# A helical minibinder for an RNA methyltransferase

The target is ribosomal RNA large subunit methyltransferase E from Xanthomonas axonopodis pv. citri. Its site spans helices near the N-terminus, adjoining loops and strands, and part of a later helix.

Target sequence: MPSRSKSSQRWLKEHFADPYVKKAQAEGMRSRAAYKLEELLQRDRLLKPGMVVVDLGAAPGGWSQQVRKSMGDSGRVVALDILDMPALAGVEFLHGDFREQAVLSQFEAMLGDVPVDLVLSDMAPNKSGMDAVDQPRMMHLAELAMEFADTHLKPGGAFLIKLFQGVGSDDYIRELRRRYEKVTIRKPAASRKRSPEVYALGQGKRVQIK

Starting binder, 88 residues: DEELIKKLKEFLKELKKEYKKSIKEIAEKLKNAKSKEEKEKLYKEKLDVRQSTQKKARKYLKEKFGDIMYEFEIDDLSDNIVKNMIYS

Co-folded model of the target and the binder:
Amino acid sequence: MPSRSKSSQRWLKEHFADPYVKKAQAEGMRSRAAYKLEELLQRDRLLKPGMVVVDLGAAPGGWSQQVRKSMGDSGRVVALDILDMPALAGVEFLHGDFREQAVLSQFEAMLGDVPVDLVLSDMAPNKSGMDAVDQPRMMHLAELAMEFADTHLKPGGAFLIKLFQGVGSDDYIRELRRRYEKVTIRKPAASRKRSPEVYALGQGKRVQIK
Amino acid sequence: DEELIKKLKEFLKELKKEYKKSIKEIAEKLKNAKSKEEKEKLYKEKLDVRQSTQKKARKYLKEKFGDIMYEFEIDDLSDNIVKNMIYS
């Protein structure tokens, strides 16, 4: 292996040195995304002991870690991702493609006939500059998550989803306002300032008459 | 730095090609599957292909960036790239 120069290594570390990266390493978190969620959970007081929480797009597990940490030994964390992740104690995990009806059926069986308190969705991958998913496909994933939340959330439950601002996102947020008593758009401090990512939070799931 | 990115893009292009070929073959078999057991086996094969793709991407990125990134950062980057392949 040719060695990289010390100035090149220092430049990369300084350029990618982020207080949340060092914090995640020190605390054994699987992703700095855990701190985005921590900020949101605390700010909006979304978690209480005993809740049933669904984590869609869970791998590598940072969000599930944070939820489990916040709830201690109580409640359930039920997670799904198209990619595999190492097991997390106290987290029920299904490896599967949420777009497939067979996977949805398996996930619903694992979840059981229980009302869900909180649905989290982080399924849409970030735009990295390398073969990014286009906006319509990302909105499709978001629509599937909204329909899941509509089906499984108890009245009064909450839905938190990562979105990318763009075509379709305004209509999506407008639909959230139809389904939830309060809809808030958040940009966590842990998010990169120039990223188009935002988090939509629906609170107070309305009783559906359909 | 530009040469490293160029090699990474070439690797990802070939990985995506291999992934899509494997998924297409399984999709054709699913069209002709007659039993629940056969379908379940084929769905498992799809997940195995995705897991293999995830492992290959992680291995490559660890080899190229392991001296300058924490392992969880490499895993996060590689998984994000693979999800973009899967959802594209």
């Amino acid at each position: 292996m040719p060695s990289r120069s010390k100035s090149s290594q220092r430049w990369l570390k300084e350029h990618f040195a982020d207080p949340y990266v060092k914090k995640a390493q020190a605390e054994g978190m699987r992703s700095r995304a855990a701190y985005k969620l921590e900020e949101l959970l605390q700010r909006d007081r979304l978690l209480k002991p005993g809740m049933v929480v669904v984590d869609l797009g869970a791998a590598p597990g940072g969000w599930s870690q944070q939820v489990r940490k916040s709830m201690g030994d109580s409640g359930r964390v039920v997670a799904l991702d198209i990619l595999d992740m190492p097991a997390l104690a106290g987290v029920e995990f299904l490896h599967g493609d949420f777009r497939e009806q067979a996977v949805l059926s398996q996930f619903e069986a694992m979840l059981g006939d229980v009302p869900v308190d909180l649905v989290l969705s982080d399924m849409a991958p970030n735009k990295s500059g390398m073969d990014a998913v286009d906006q319509p496909r990302m909105m499709h994933l978001a629509e599937l998550a909204m329909e899941f939340a509509d089906t499984h959330l108890k009245p009064g439950g909450a839905f938190l989803i990562k979105l990318f601002q763009g075509v379709g996102s305004d209509d999506y947020i407008r639909e959230l306002r139809r389904r939830y008593e309060k809809v808030t758009i958040r940009k966590p401090a842990a998010s990169r300032k120039r990223s188009p990512e935002v988090y939509a939070l629906g609170q107070g799931k309305r009783v559906q008459i359909k | 730095d530009e040469e490293l990115i160029k090699k990474l893009k070439e690797f990802l292009k070939e990985l995506k090609k291999e992934y899509k070929k494997s998924i297409k073959e399984i999709a054709e078999k699913l069209k002709n599957a007659k039993s629940k057991e056969e379908k379940e086996k084929l769905y498992k094969e799809k997940l195995d292909v995705r897991q293999s793709t995830q492992k290959k991407a992680r291995k490559y990125l660890k080899e190229k960036f392991g001296d300058i990134m924490y392992e969880f950062e490499i895993d996060d980057l590689s998984d994000n790239i693979v999800k973009n392949m899967i959802y594209s």

All structures and binding effects here are computed, not measured. Each step changes the reference, meaning the best design so far, and is compared with it. Changes are always to the binder and are carried forward only where stated.

## Helix 3 and its surroundings

What happens with N84->I and Y87->F, near the end of helix 3? Predicted affinity falls sharply. Binder N84 hydrogen-bonds to the backbone of target N126 and V133, while binder Y87 lies against target I82, R99, P125, V133 and L141. The variant cannot be placed reliably on the target. Isoleucine's inability to form side-chain hydrogen bonds may matter, but neither change is tested alone.

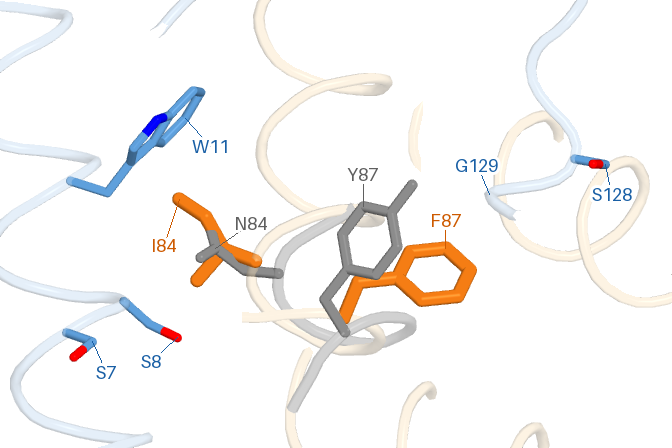
N84->I and Y87->F near target S7, W11 and S128, with the old binder overlaid on the new pose; old side chains are gray, new ones orange and target residues blue. In every panel, a dashed line is a polar contact in that particular model; the text follows the consensus of the predictions, so the two can differ.

How does E73->V, early in helix 3, fare? It is predicted to be highly damaging. The glutamate rests against target V21, and with valine no dependable binding arrangement emerges. That contact hardly explains so large a loss, though valine's low helix propensity might contribute here.

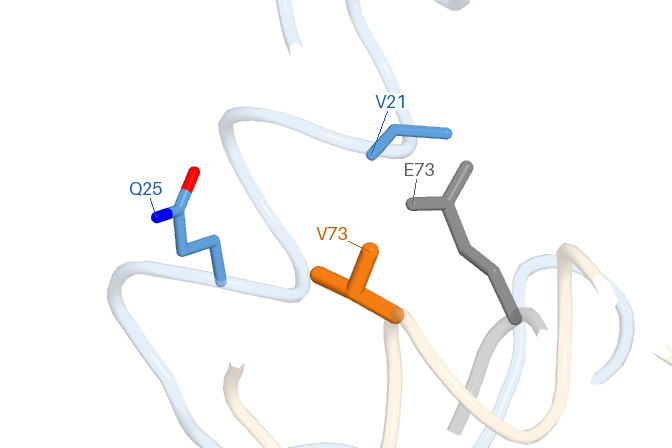
E73->V with target V21 and Q25.

Can an aromatic ring replace a charge, as in K83->F? The variant is predicted to bind far worse. Binder K83 forms a salt bridge with target D81, hydrogen-bonds to the A59 backbone and touches I82, L83 and P125. The new pose is uncertain, but phenylalanine can supply neither polar interaction.

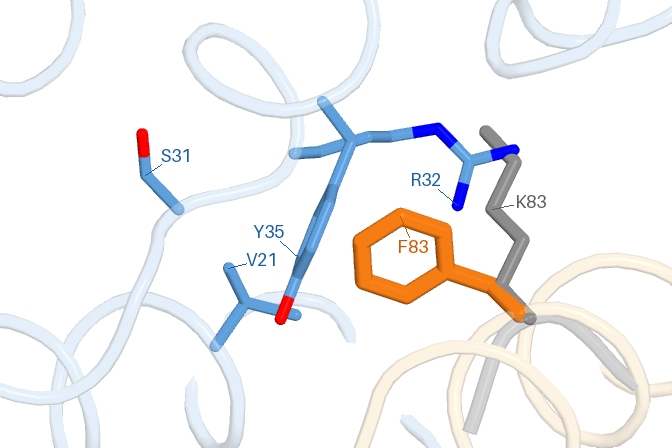
K83->F near target S31, R32 and Y35, with the old binder overlaid on the new pose.

What about a polar replacement, K83->N? Predicted affinity is again much lower, with no trustworthy pose. Asparagine is short and uncharged, so reaching target D81 and A59 probably takes more than polarity.

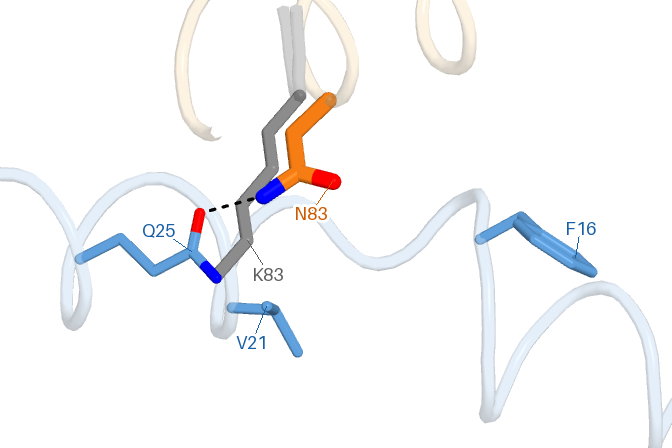
K83->N near target F16, V21 and Q25, with the old binder superimposed on the new pose.

What do F72->L and Y87->F do at opposite ends of helix 3? Together they are predicted to be strongly deleterious. Binder F72 covers target V21, A24 and Q25, and binder Y87 covers the patch around target I82 and P125. Leucine may fill the first surface poorly, but the variant's placement is unreliable and the two effects cannot be separated.

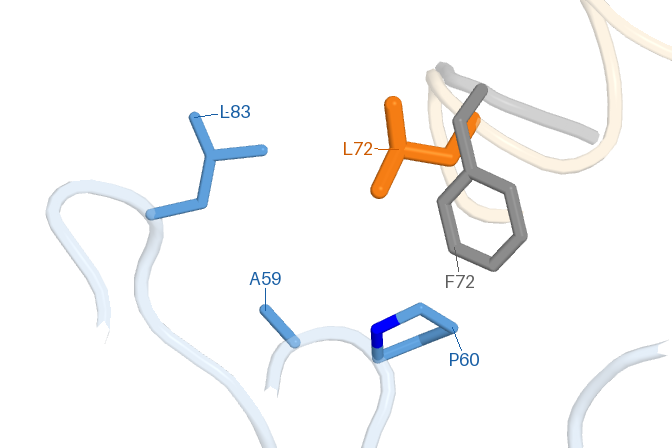
F72->L near target A59, P60 and L83, with the old binder overlaid on the new pose.

Is there room for E73->Y? It is predicted to be tolerated, and the reference stays. Tyrosine keeps the contact with target V21, leans on H15 and hydrogen-bonds to H15 and R192. Losses elsewhere may offset this: binder F72 leaves target V21, and binder N84 loses its contact with target D131 and its hydrogen bond to V133. Position 73 apparently does not require a negative charge.

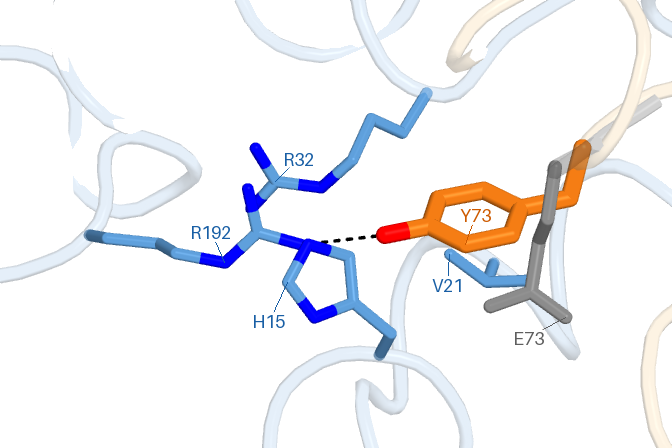
E73->Y with target H15, V21, R32 and R192.

What follows from L12->I in helix 1 with D76->E in helix 3? Predicted affinity rises, and both changes enter the reference. Binder L12 only grazes target M130, whereas isoleucine settles against it. Binder D76 scarcely reaches target S31, whereas glutamate lies against it and hydrogen-bonds to both S31 and the R32 backbone. The extra methylene plausibly supplies the reach, although either change could account for the gain.

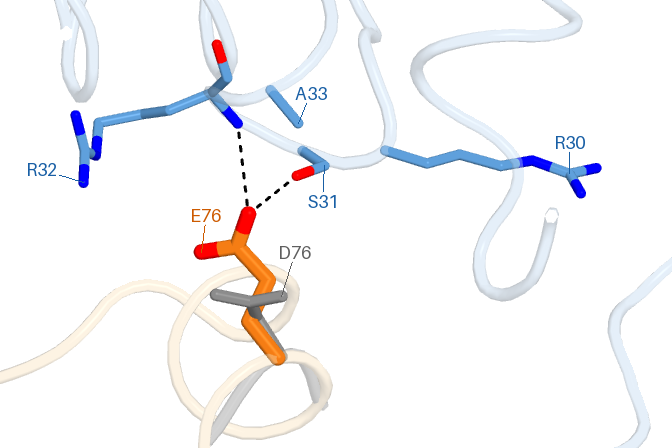
D76->E with target R30, S31, R32 and A33.

How does Y43->N in helix 2 combine with K83->V? Predicted affinity is probably lower, so neither is kept. Binder Y43 rests on target E100, which asparagine only brushes. Valine still touches target L83 and P125 but lacks lysine's bonds to D81 and A59. This fits the earlier lysine replacements, though position 43 may contribute.

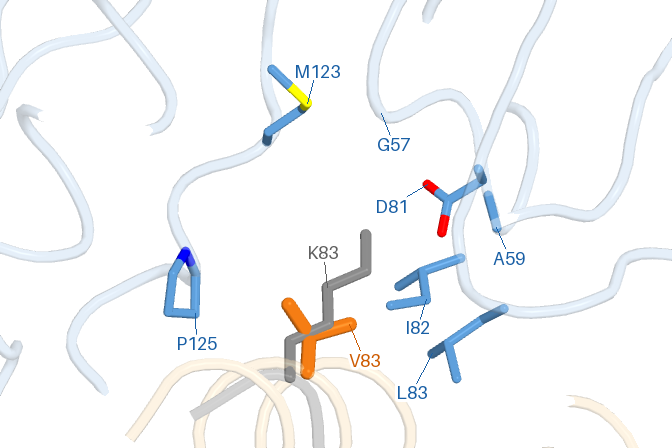
K83->V with target A59, D81, L83 and P125.

## Helices 1 and 2 and the loops

Does K9->W in helix 1 make a difference? It is predicted to be neutral and is not retained. Lysine touches target M130, and the larger tryptophan also reaches R4 and D131. Meanwhile binder L8 loses target M130, so contact may simply be redistributed.

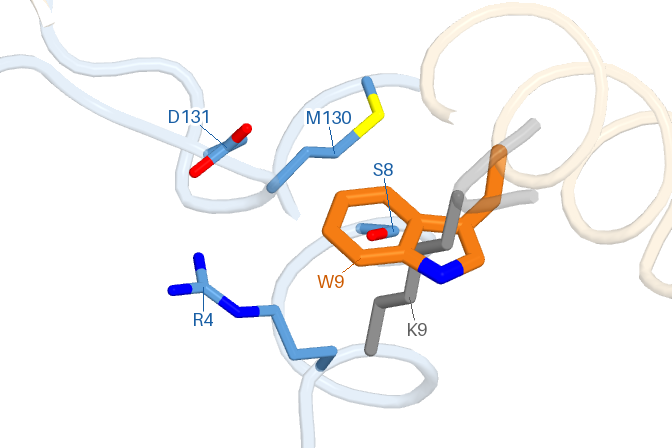
K9->W with target R4, M130 and D131.

What is the effect of Q54->I in helix 2? Predicted affinity drops steeply. Glutamine lies against target L83 and hydrogen-bonds to the D84 backbone. Isoleucine loses that bond and hardly meets L83, suggesting that a branched, nonpolar side chain fits poorly beside this stretch of backbone.

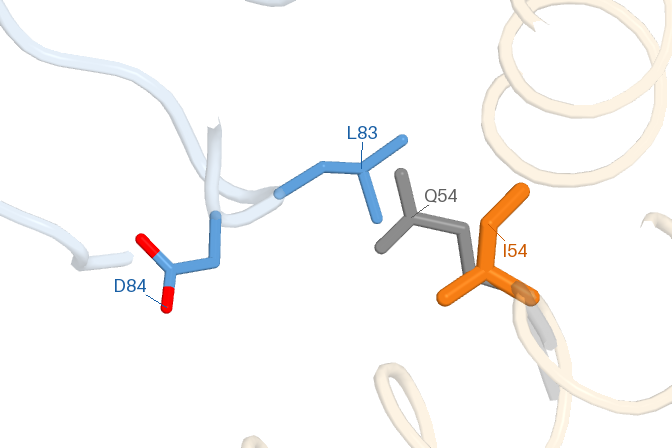
Q54->I with target L83 and D84.

How does the loop before helix 3 respond to I68->E? Predicted affinity is about the same, and the reference stands. Isoleucine has no consistent target partner in this reference, and glutamate merely skims target F16, so there seems little to gain or lose.

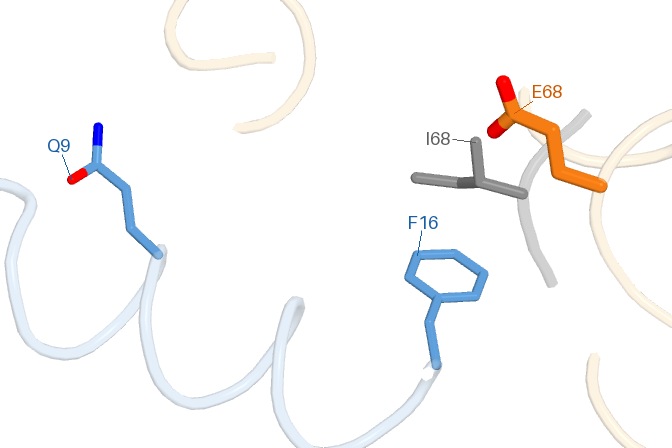
I68->E with target Q9 and F16.

What comes of Y87->F with S88->Q at the binder's C-terminus? The pair is predicted to be tolerated but is not adopted. Phenylalanine preserves tyrosine's contacts with target I82, R99, P125, V133 and L141. Serine lightly touches target V133 and R137, while glutamine rests on V133 and hydrogen-bonds to D131.

The tyrosine hydroxyl therefore looks dispensable. That points toward N84->I and F72->L as the damaging partners in the earlier pairs, although the reference now differs and glutamine could be compensating.

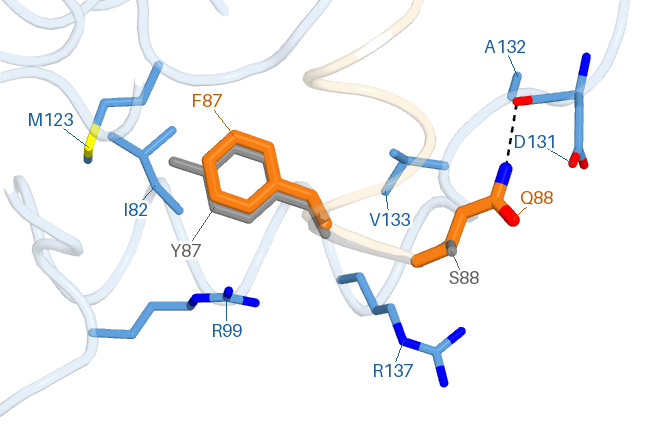
Y87->F and S88->Q with target I82, R99, D131 and V133.

## Around target L83

What does shortening a side chain with Q54->N do? It is predicted to be slightly beneficial and joins the reference. Asparagine gives up glutamine's hydrogen bond to the target D84 backbone and most of its contact with L83. However, binder Q51 shifts its hydrogen bond from the side chain of target D84 to the backbone.

The same shift accompanies Q54->I, so it cannot by itself explain the gain. A small polar group may suit this spot, but the contacts do not resolve the difference.

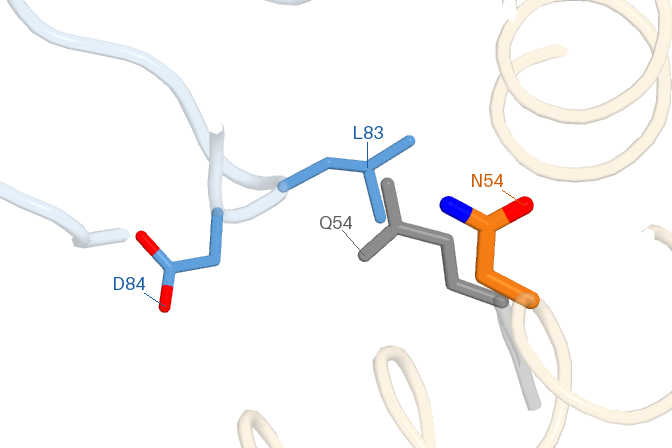
Q54->N with target L83 and D84.

And removing a charge from helix 3 with D79->V? The variant is predicted to bind better and becomes the reference. Both side chains touch target L83, but with valine present, binder N54 and V82 also close against it. A nonpolar neighbour probably suits this leucine better than a carboxylate, which is costly to shield from water.

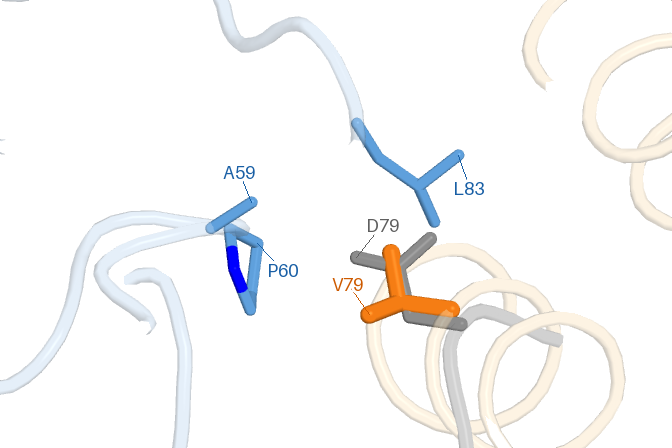
D79->V with target A59, P60 and L83.

## The flanks and centre of the interface

What results from pairing Y43->N in helix 2 with I68->M in the loop? Predicted affinity holds steady, and neither is carried forward. Asparagine here maintains tyrosine's contact with target E100, while position 68 trades target L12 for F16. This tolerance suggests that K83->V lies behind the probable loss in the earlier pairing with Y43->N.

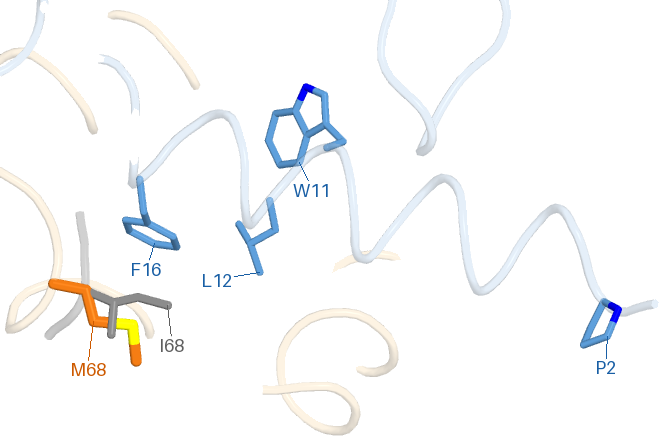
I68->M with target W11, L12 and F16.

Can a ring bearing a hydroxyl serve in helix 3, through K83->Y? The change is predicted to be deleterious. Tyrosine hydrogen-bonds to target D81 and touches L83, M123 and P125, but lysine's salt bridge and its bond to the A59 backbone are gone. Binder N84 also loses its hydrogen bond to target N126. The ring seems an incomplete substitute for a flexible, positive side chain.

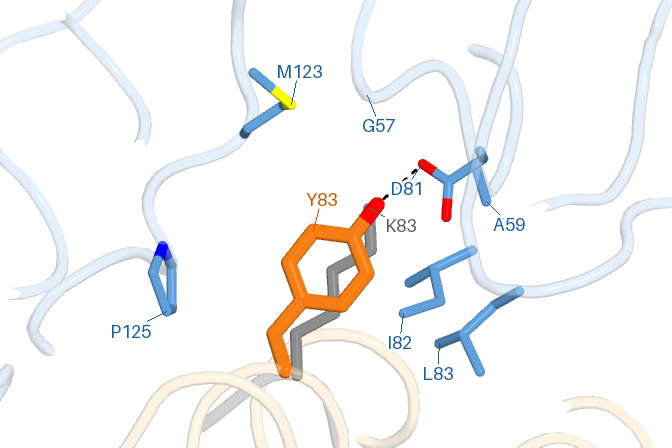
K83->Y with target A59, D81, M123 and P125.

Where does Y70->E, in the loop before helix 3, lead? Predicted affinity is far lower. Tyrosine lies across target V21 and Q25, and the glutamate variant has no well-defined position on the target. A charged side chain probably cannot replace the broad ring against this helix.

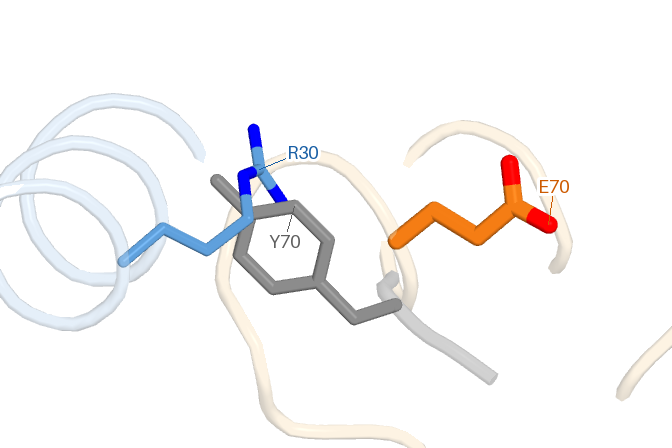
Y70->E near target R30, with the old binder superimposed on the new pose.

How does the same loop take I68->G with M69->L? The pair is predicted to be neutral, leaving the reference in place. Binder I68 and M69 touch target L12 and W11, respectively. Glycine makes only glancing contacts, and leucine has no lasting ones. Binder D1 and L4 now meet target W11, and binder K16 forms a salt bridge with target D131, which may compensate.

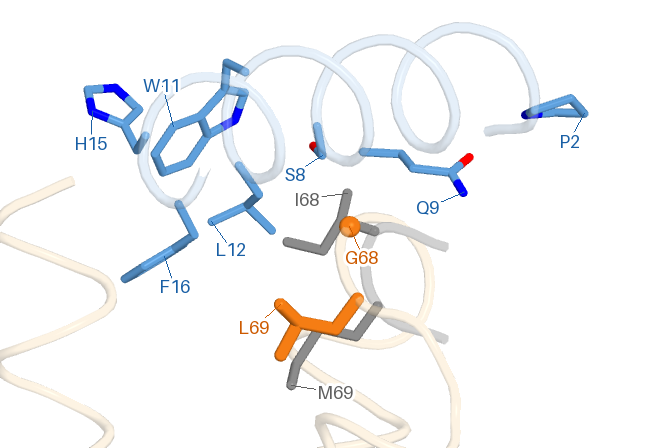
I68->G and M69->L with target S8, Q9, W11 and L12.

## The whole interface

The best design carries L12->I, Q54->N, D76->E and D79->V, and is predicted to bind far better than the starting binder.

Final sequence: DEELIKKLKEFIKELKKEYKKSIKEIAEKLKNAKSKEEKEKLYKEKLDVRQSTNKKARKYLKEKFGDIMYEFEIDELSVNIVKNMIYS

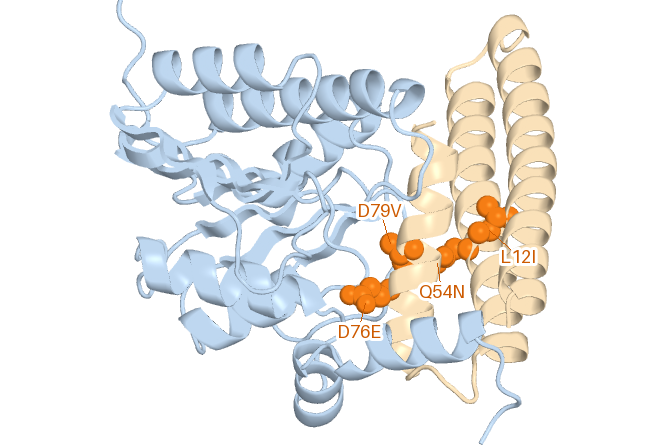
The final complex, with the target pale blue, the binder pale orange and side chains that differ from the start as orange spheres.

The predictions favor an interface built around binder helix 3, with polar groups that reach their partners. Lysine at 83, which engages target D81 and the A59 backbone, is preferred to the aromatic and shorter residues tried. Paired changes also support asparagine at 84 against the target N126 backbone, and glutamate at 76 against target S31 and R32, together with isoleucine at 12. In the final model, binder E76 also forms a salt bridge with target R32.

Around these, the predictions favor nonpolar valine at 79 and a small amide at 54, both beside target L83. They favor aromatic rings at 70 and probably 72 against the target helix bearing V21 and Q25. Either tyrosine or phenylalanine at 87 appears able to cover target I82 and P125. Binder positions 9, 43, 68, 69 and 88 seem more permissive, and added contacts there need not raise predicted affinity. The changes to avoid are replacing binder K83, or placing isoleucine at 54, glutamate at 70 or valine at 73, and probably isoleucine at 84 or leucine at 72.